The target is the PTS lactose/cellobiose transporter subunit IIA from Lactobacillales: MEISKEEQMIMQIIMNSANAKGLIYEALNLSKKEDFEGAKMMLEEANDAINDAHTSQTAWLTAEASGESNGISALLVHAQDHLMTTMSEMNMITEMIALREEMSQIKRGVH

The starting design is a 77-residue minibinder: SPEEEELARRVLELLRDPGLSPEEIARRIRELVEGYDPSSPITRLAIFYAQEVVKVKSPRELRRLARKFRRAAEALA

Backbone model:
């Protein structure tokens, strides 16, 4: 069995989005342990994974514009949903980590 | 589905087998998927990972690839 170049692009979106989601929840776990530097580093890595997912999405759009795509598929729709929900979760978790850091500073009396 | 969960589990076992080279892992994944629905997203993910595993250059990279596969399979479930 083989997968097409189009499917490889779609699988890259899924792979990078799923990786980013794992990293943002690991960042949240680090923030619960008050490792805010580690959390920020994981958020940066997650952002890189999101950018890689966008690169794959752009490659797919370019292939579609060139007539090399079979059009929109259920797999592509699923990949896009996963990327969008991951981006939304990243935004929310980034704010949650910032709040945890602020609360930690207040609790310790740091201004 | 139970069938897709079984495939994902078996692929992950191959990716984590310390006695297999990346090339042997790829070969076994390609053999394994022939017993599963070729239209299933998990089957197609496994085929994609057979292509990715041969690019791995270290045991650390292989462990990262296995983790990425697990996360991707969960996302497709």
């Amino acid at each position: 069995m083989e997968i097409s170049k189009e499917e490889q692009m779609i699988m890259q979106i899924i792979m990078n989005s799923a990786n980013a989601k794992g990293l943002i929840y690991e960042a949240l776990n680090l923030s619960k342990k008050e490792d805010f530097e580690g959390a920020k580093m994981m958020l940066e890595e997650a952002n890189d994974a999101i950018n890689d997912a966008h690169t794959s999405q752009t490659a797919w759009l370019t292939a579609e514009a060139s007539g090399e795509s079979n059009g929109i598929s259920a797999l592509l729709v699923h990949a896009q949903d996963h990327l969008m929900t991951t981006m939304s979760e990243m935004n929310m978790i980034t704010e949650m980590i910032a709040l945890r850091e602020e609360m930690s500073q207040i609790k310790r009396g740091v201004h | 589905s139970p069938e897709e969960e079984e495939l994902a589990r078996r692929v992950l076992e191959l990716l984590r087998d310390p006695g297999l080279s990346p090339e042997e892992i790829a070969r076994r994944i390609r053999e394994l998927v022939e017993g599963y629905d070729p239209s299933s997203p998990i089957t197609r993910l496994a085929i994609f990972y057979a292509q990715e595993v041969v690019k791995v250059k270290s045991p650390r990279e292989l462990r990262r690839l296995a983790r990425k596969f697990r996360r991707a399979a969960e996302a497709l479930a």

The site is mostly helical. Binder helix 3 lies against the target's N-terminal loop and the following helix, with Phe48 touching target Ile3, Gln8, Met11, Gln12 and Met15. Binder helix 4 reaches target Ile14, Asn19, Glu26, His78 and His82. All structures and outcomes here are computed predictions, and real binding may differ.

Replacements are in the binder, and each variant is compared with its parent, the best design so far.

## Variant 1

Up, down or flat: where do Ile47→Leu and Gln51→Lys send predicted binding?

Up. In helix 3, Lys51 packs against target Ile3 and Gln8, which glutamine only grazed, perhaps thanks to its longer chain. Leu47 keeps target Met1 and Ile3 but leaves Glu2, and binder Thr43 gains Met1. Both replacements carry forward.

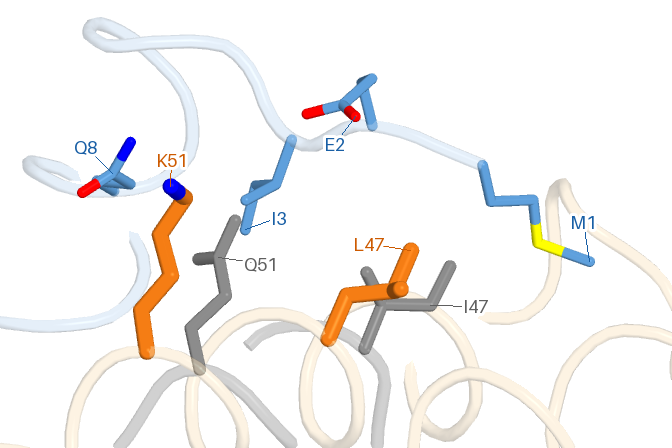
Ile47→Leu and Gln51→Lys beside target Met1, Glu2, Ile3 and Gln8, with old side chains gray, new ones orange and target residues blue. Each close-up shows one of several predicted models, with close polar atoms joined by dashes; the text counts only contacts that most of the models share.

## Variant 2

Do Ala72→Leu and Ala75→Val strengthen predicted binding?

No, it becomes far weaker. In helix 4, Ala72 brushed target Ile14, Met15 and Ala18, while Ala75 touched target His82 and hydrogen-bonded to His78 through the backbone. The variant cannot be placed reliably, possibly because larger side chains do not fit here.

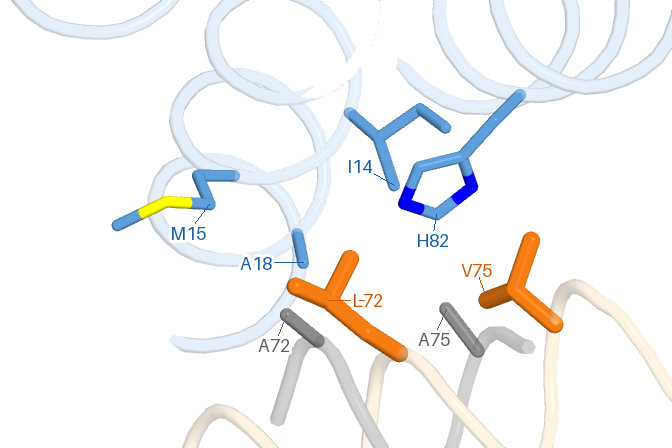
Ala75→Val and Ala72→Leu near target Ile14, Met15, Ala18 and His82.

## Variant 3

How does the variant with Thr43→Met and Phe48→Trp fare against the parent?

It is predicted to fare worse. Thr43 rested on target Met1, and Phe48 on target Gln8, Met11, Gln12 and Met15. No dependable pose emerges. Tryptophan may be too bulky, though the methionine could also be responsible.

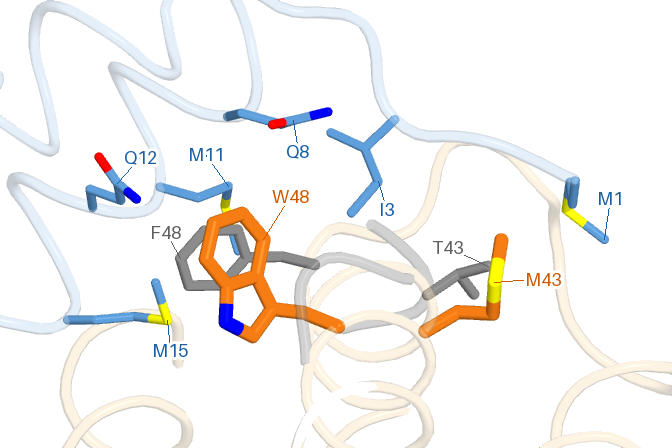
Phe48→Trp and Thr43→Met with target Met1, Ile3, Gln8, Met11, Gln12 and Met15.

## Variant 4

Would Val33→Met with Pro41→Val bind less well than the parent?

Yes, less well, by prediction. Val33 in helix 2 touched target Met1, and Pro41 in helix 3 skimmed target Met11. The new pose is uncertain, and these modest contacts do not explain the loss.

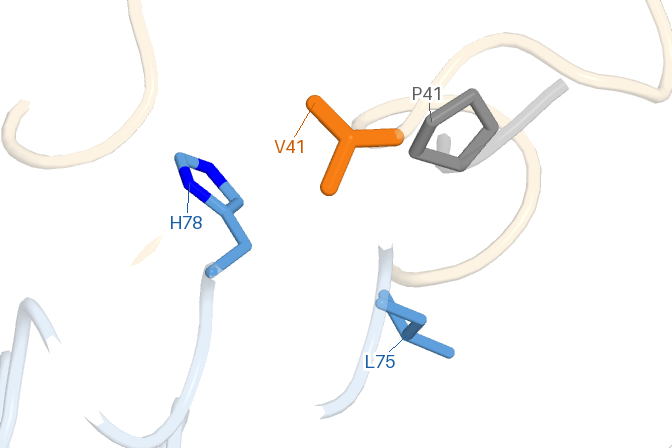
Pro41→Val near target Leu75 and His78.

## Variant 5

Are Leu45→Arg, Ala72→Glu and Leu76→Ser together favourable or unfavourable?

Strongly unfavourable for predicted binding. Leu45 lay against target Met11, Leu76 against Ile14, and Ala72 close to Ile14 and Met15. The model finds no convincing pose. Making all three polar or charged plausibly leaves this hydrophobic patch without partners.

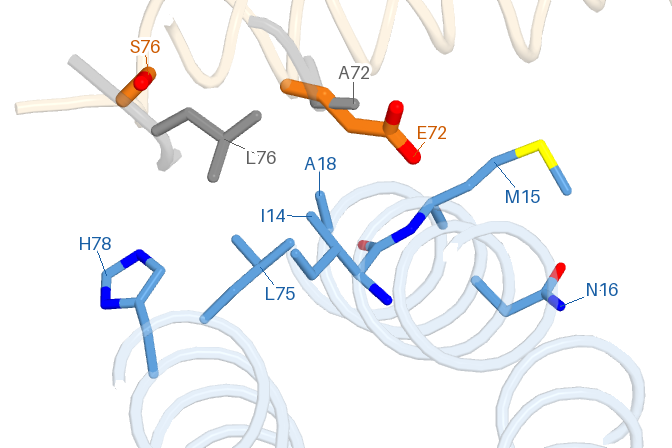
Leu76→Ser and Ala72→Glu, laid onto the parent's pose, near target Ile14, Met15, Ala18, Leu75 and His78.

## Variant 6

Does predicted binding go up, down or stay flat with Arg44→Phe and Ala72→Val?

Sharply down, with no reliable pose. Arg44 formed a salt bridge with target Glu7 and a hydrogen bond to the Glu2 backbone, and phenylalanine's ring can do neither. Ala72 has now been enlarged in three much poorer variants, suggesting little room beside target Met15, although it never changes alone.

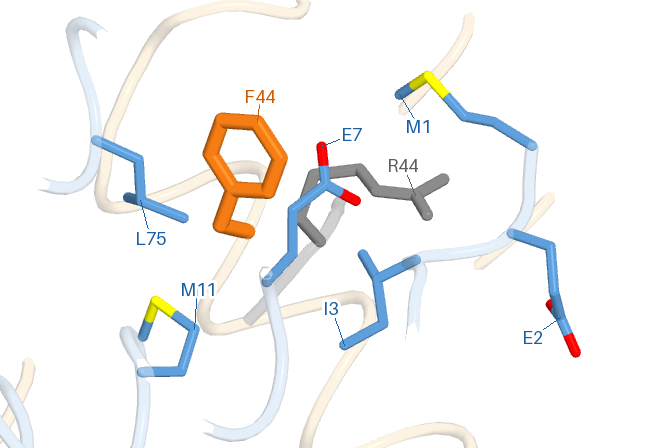
Arg44→Phe among target Met1, Glu2, Ile3, Glu7, Met11 and Leu75.

## Variant 7

Do Lys57→Arg, Phe69→Ala and Ala77→Leu strengthen binding?

Yes, the model expects stronger binding. Positions 57 and 77 lie in loops and 69 in helix 4. None holds a lasting target contact before or after, so contacts do not explain the gain. All three carry forward.

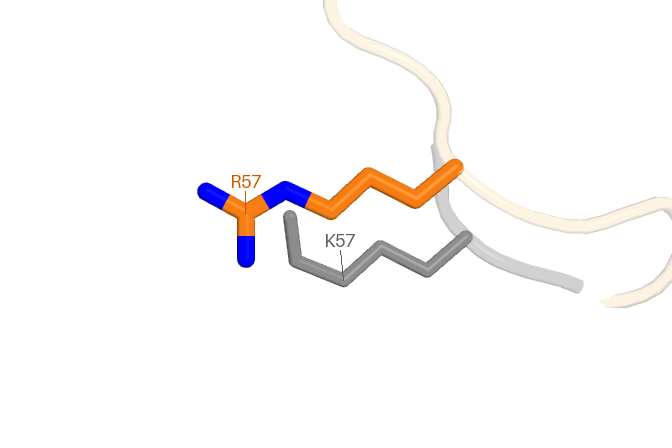
Lys57→Arg, with no target residue close enough to draw.

## Variant 8

How do Pro41→Ile and Leu65→Phe fare against the parent?

They are predicted to fare better. Ile41 packs against target Leu75, which proline only skimmed. Phe65 in helix 4 reaches target Met15, where leucine had no steady contact, and aromatic rings often sit well against methionine. Binder Lys51 loses target Ile3. Either new contact could account for the gain, and both replacements carry forward.

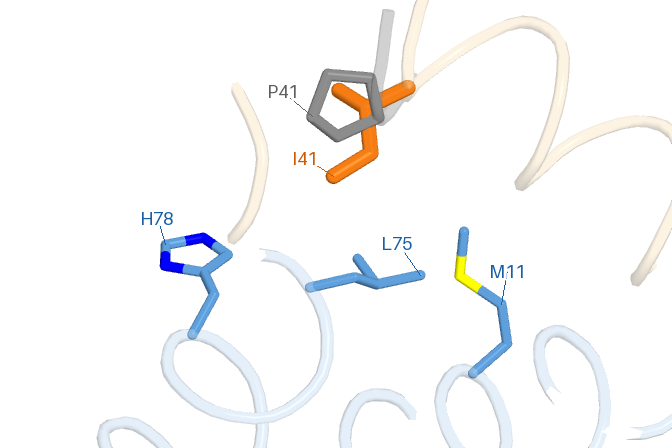
Pro41→Ile near target Met11, Leu75 and His78.

## Variant 9

Would Gly35→Ala, Arg67→Lys and Glu74→Gly together bind less well than the parent?

No, about as well, according to the prediction. Lys67 in helix 4 gains a salt bridge with target Glu26, while positions 35 and 74 still lack steady contacts. An added charge pair need not improve a design, and the parent stays.

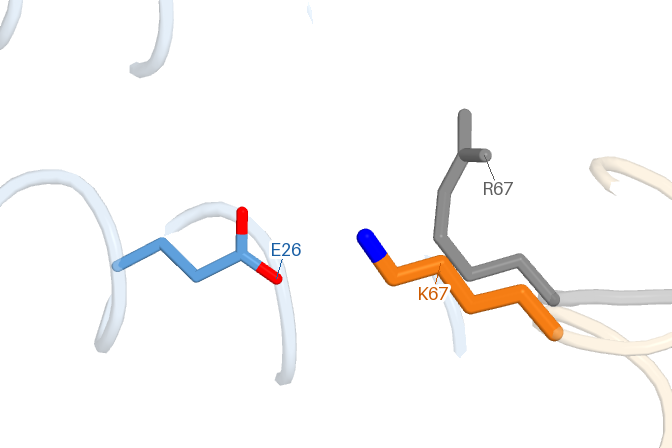
Arg67→Lys beside target Glu26.

## Variant 10

Is the pairing of Glu34→Arg and Glu52→Lys favourable or unfavourable?

Unfavourable, the model predicts. Both reverse a charge at the edge of the interface. Position 34 in helix 2 loses its light touch on target Met1, while 52 in helix 3 still only grazes target Gln12. Binder Thr43 and Leu47 release target Met1 and Ile3 respectively, suggesting a looser hold on the N-terminus.

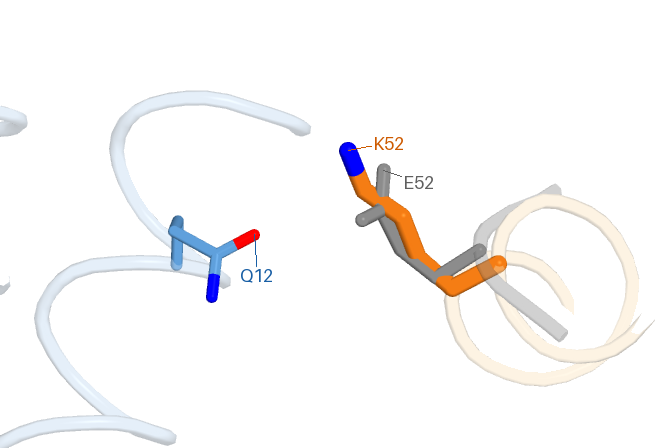
Glu52→Lys beside target Gln12.

## Variant 11

Up, down or flat: what do Lys51→Val and Leu76→Glu do to predicted binding?

Up. Leu76 packed against target Ile14 and His78. Glu76 gives up Ile14 but hydrogen-bonds to both His78 and His82, natural partners for a carboxylate. Val51 only brushes target Ile3 and Gln8, where lysine packed against Gln8.

Elsewhere, binder Glu34 bonds to the target Met1 backbone and Arg44 gains Met11, while Ile41 loosens from Leu75. Both replacements carry forward.

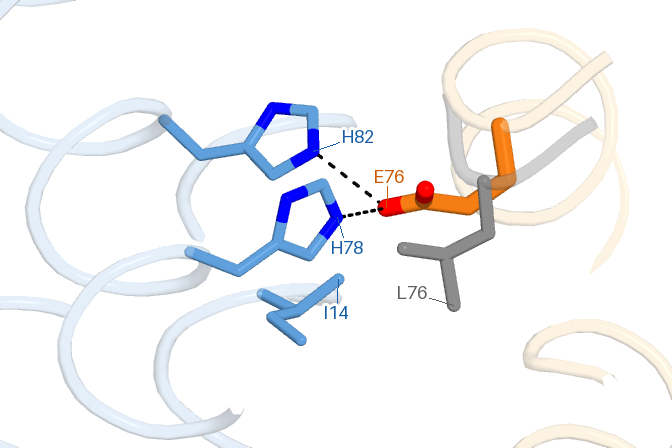
Leu76→Glu with target Ile14, His78 and His82.

## Variant 12

Do Phe48→Thr and Arg64→Asn strengthen predicted binding?

No, it weakens. Small Thr48 keeps only target Met11 from the ring's broad footprint, and neutral Asn64 in helix 4 loses the salt bridge with target Glu45. Binder Val51 settles against target Gln8, apparently too little to compensate.

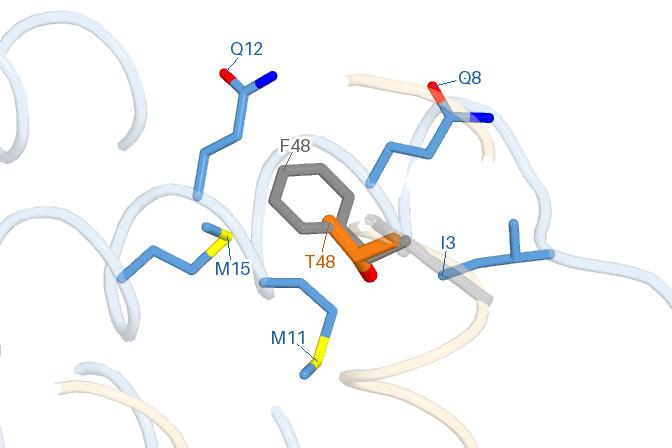
Phe48→Thr with target Ile3, Gln8, Met11, Gln12 and Met15.

## Variant 13

How does the variant with Glu52→Tyr and Arg64→Tyr compare with the parent?

It is predicted to fare far worse and has no trustworthy pose. In the parent, Glu52 hydrogen-bonds to target Gln12 and Arg64 pairs with target Glu45. Bulky, uncharged rings probably substitute poorly for these polar links.

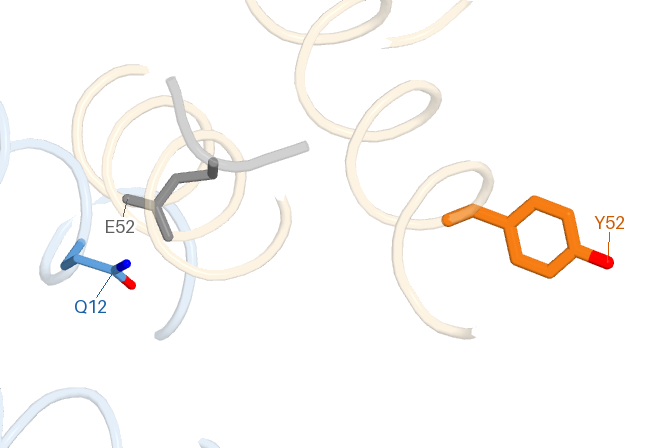
Glu52→Tyr, laid onto the parent's pose, beside target Gln12.

## Variant 14

Would Ser58→Thr with Glu76→Leu bind less well than the parent?

Yes, that is the prediction. Leu76 packs against target Ile14 and His82 but cannot make the histidine hydrogen bonds. Binder Phe48 loses target Ile3 and Glu52 its bond to Gln12, although Ile41 gains Met11 and Val51 gains Gln8. Loop position 58 has no steady contact either way, so position 76 is the likelier cause.

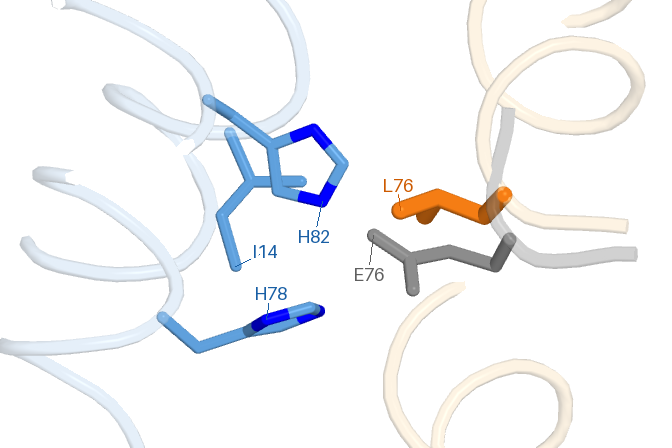
Glu76→Leu with target Ile14, His78 and His82.

## Variant 15

Are Leu45→Trp and Glu76→Gln favourable or unfavourable?

Unfavourable for modelled binding. Trp45 extends its reach from target Met11 to Ile14 and Met15, but Gln76 bonds only to His82, and binder Arg64 loses target Glu45. The missing polar links may outweigh the extra packing.

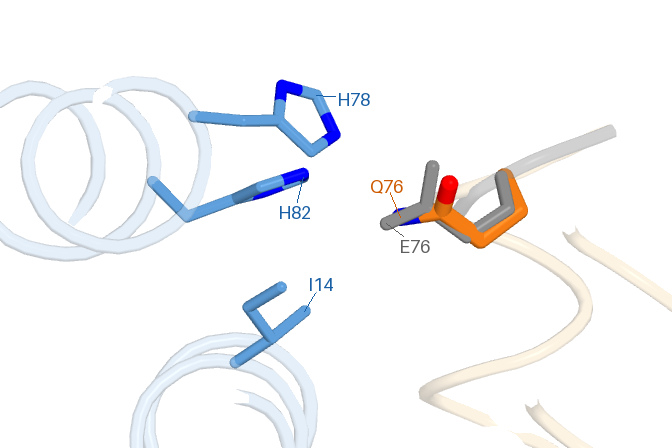
Glu76→Gln with target Ile14, His78 and His82.

## Variant 16

Do Ile41→Phe and Lys68→Tyr move predicted binding up, down or not at all?

Down. Phe41 packs against target Met11, Ile14, Leu75 and His78, where isoleucine made only light contact. Tyr68 in helix 4 keeps lysine's partners, target Met15 and Asn19. However, binder Arg64 loses its salt bridge, Arg71 stops packing against target Asn19, and Arg44 shifts its packing from target Met11 to Glu7. The rings may nudge the binder out of position.

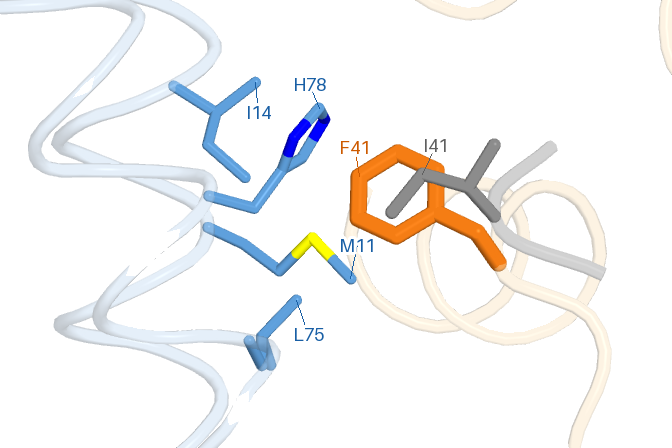
Ile41→Phe among target Met11, Ile14, Leu75 and His78.

## Variant 17

Do Glu34→Tyr, Tyr49→His and Glu52→Asn strengthen predicted binding?

No, it becomes far weaker, and the pose is unresolved. Glu34 bonded to the target Met1 backbone, Tyr49 in helix 3 covered target Met15, and Glu52 bonded to target Gln12. Disturbing any of these could contribute.

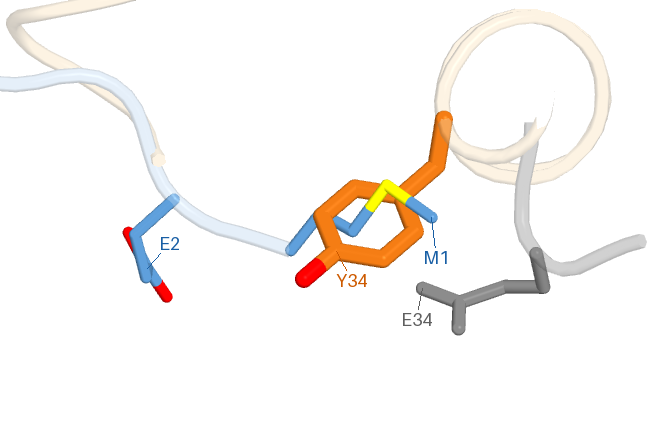
Glu34→Tyr, laid onto the parent's pose, near target Met1 and Glu2.

## What this target wants

The best design is variant 11, with a confidently modelled interface and far better predicted binding than the start: SPEEEELARRVLELLRDPGLSPEEIARRIRELVEGYDPSSIITRLALFYAVEVVKVRSPRELRRFARKARRAAEAEL

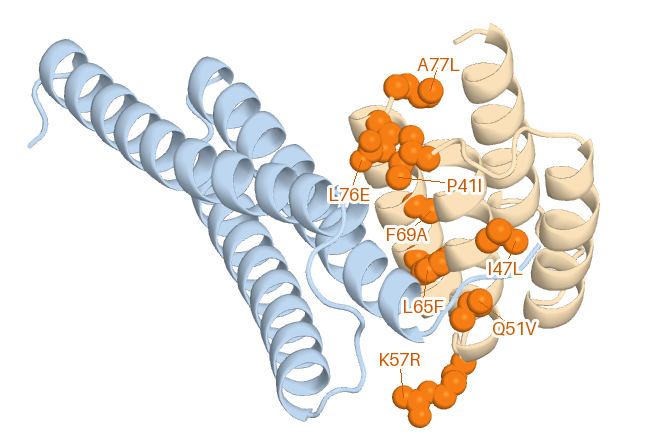
The whole final complex, with the target pale blue, the binder pale orange and side chains that differ from the start as orange spheres.

The predictions favour a hydrophobic centre over target Met11 and Met15, built from binder Leu45, Phe48, Tyr49, Phe65 and a small Ala72. Binder Val33, Pro38, Thr43 and Leu47 gather around target Met1.

Around this centre they favour well-matched polar partners. Binder Arg44, Arg64 and Arg71 pair with target Glu7, Glu45 and Glu26, respectively. Binder glutamates supply hydrogen bonds: Glu34 to the target Met1 backbone, Glu52 to Gln12, and Glu76 to His78 and His82, where neither leucine nor glutamine keeps both bonds.

They disfavour enlarging Ala72, exchanging Phe48 for tryptophan or threonine, putting charges on the hydrophobic patch, and adding bulk at the cost of polar links. Because replacements always come in groups, each single-position preference remains an inference.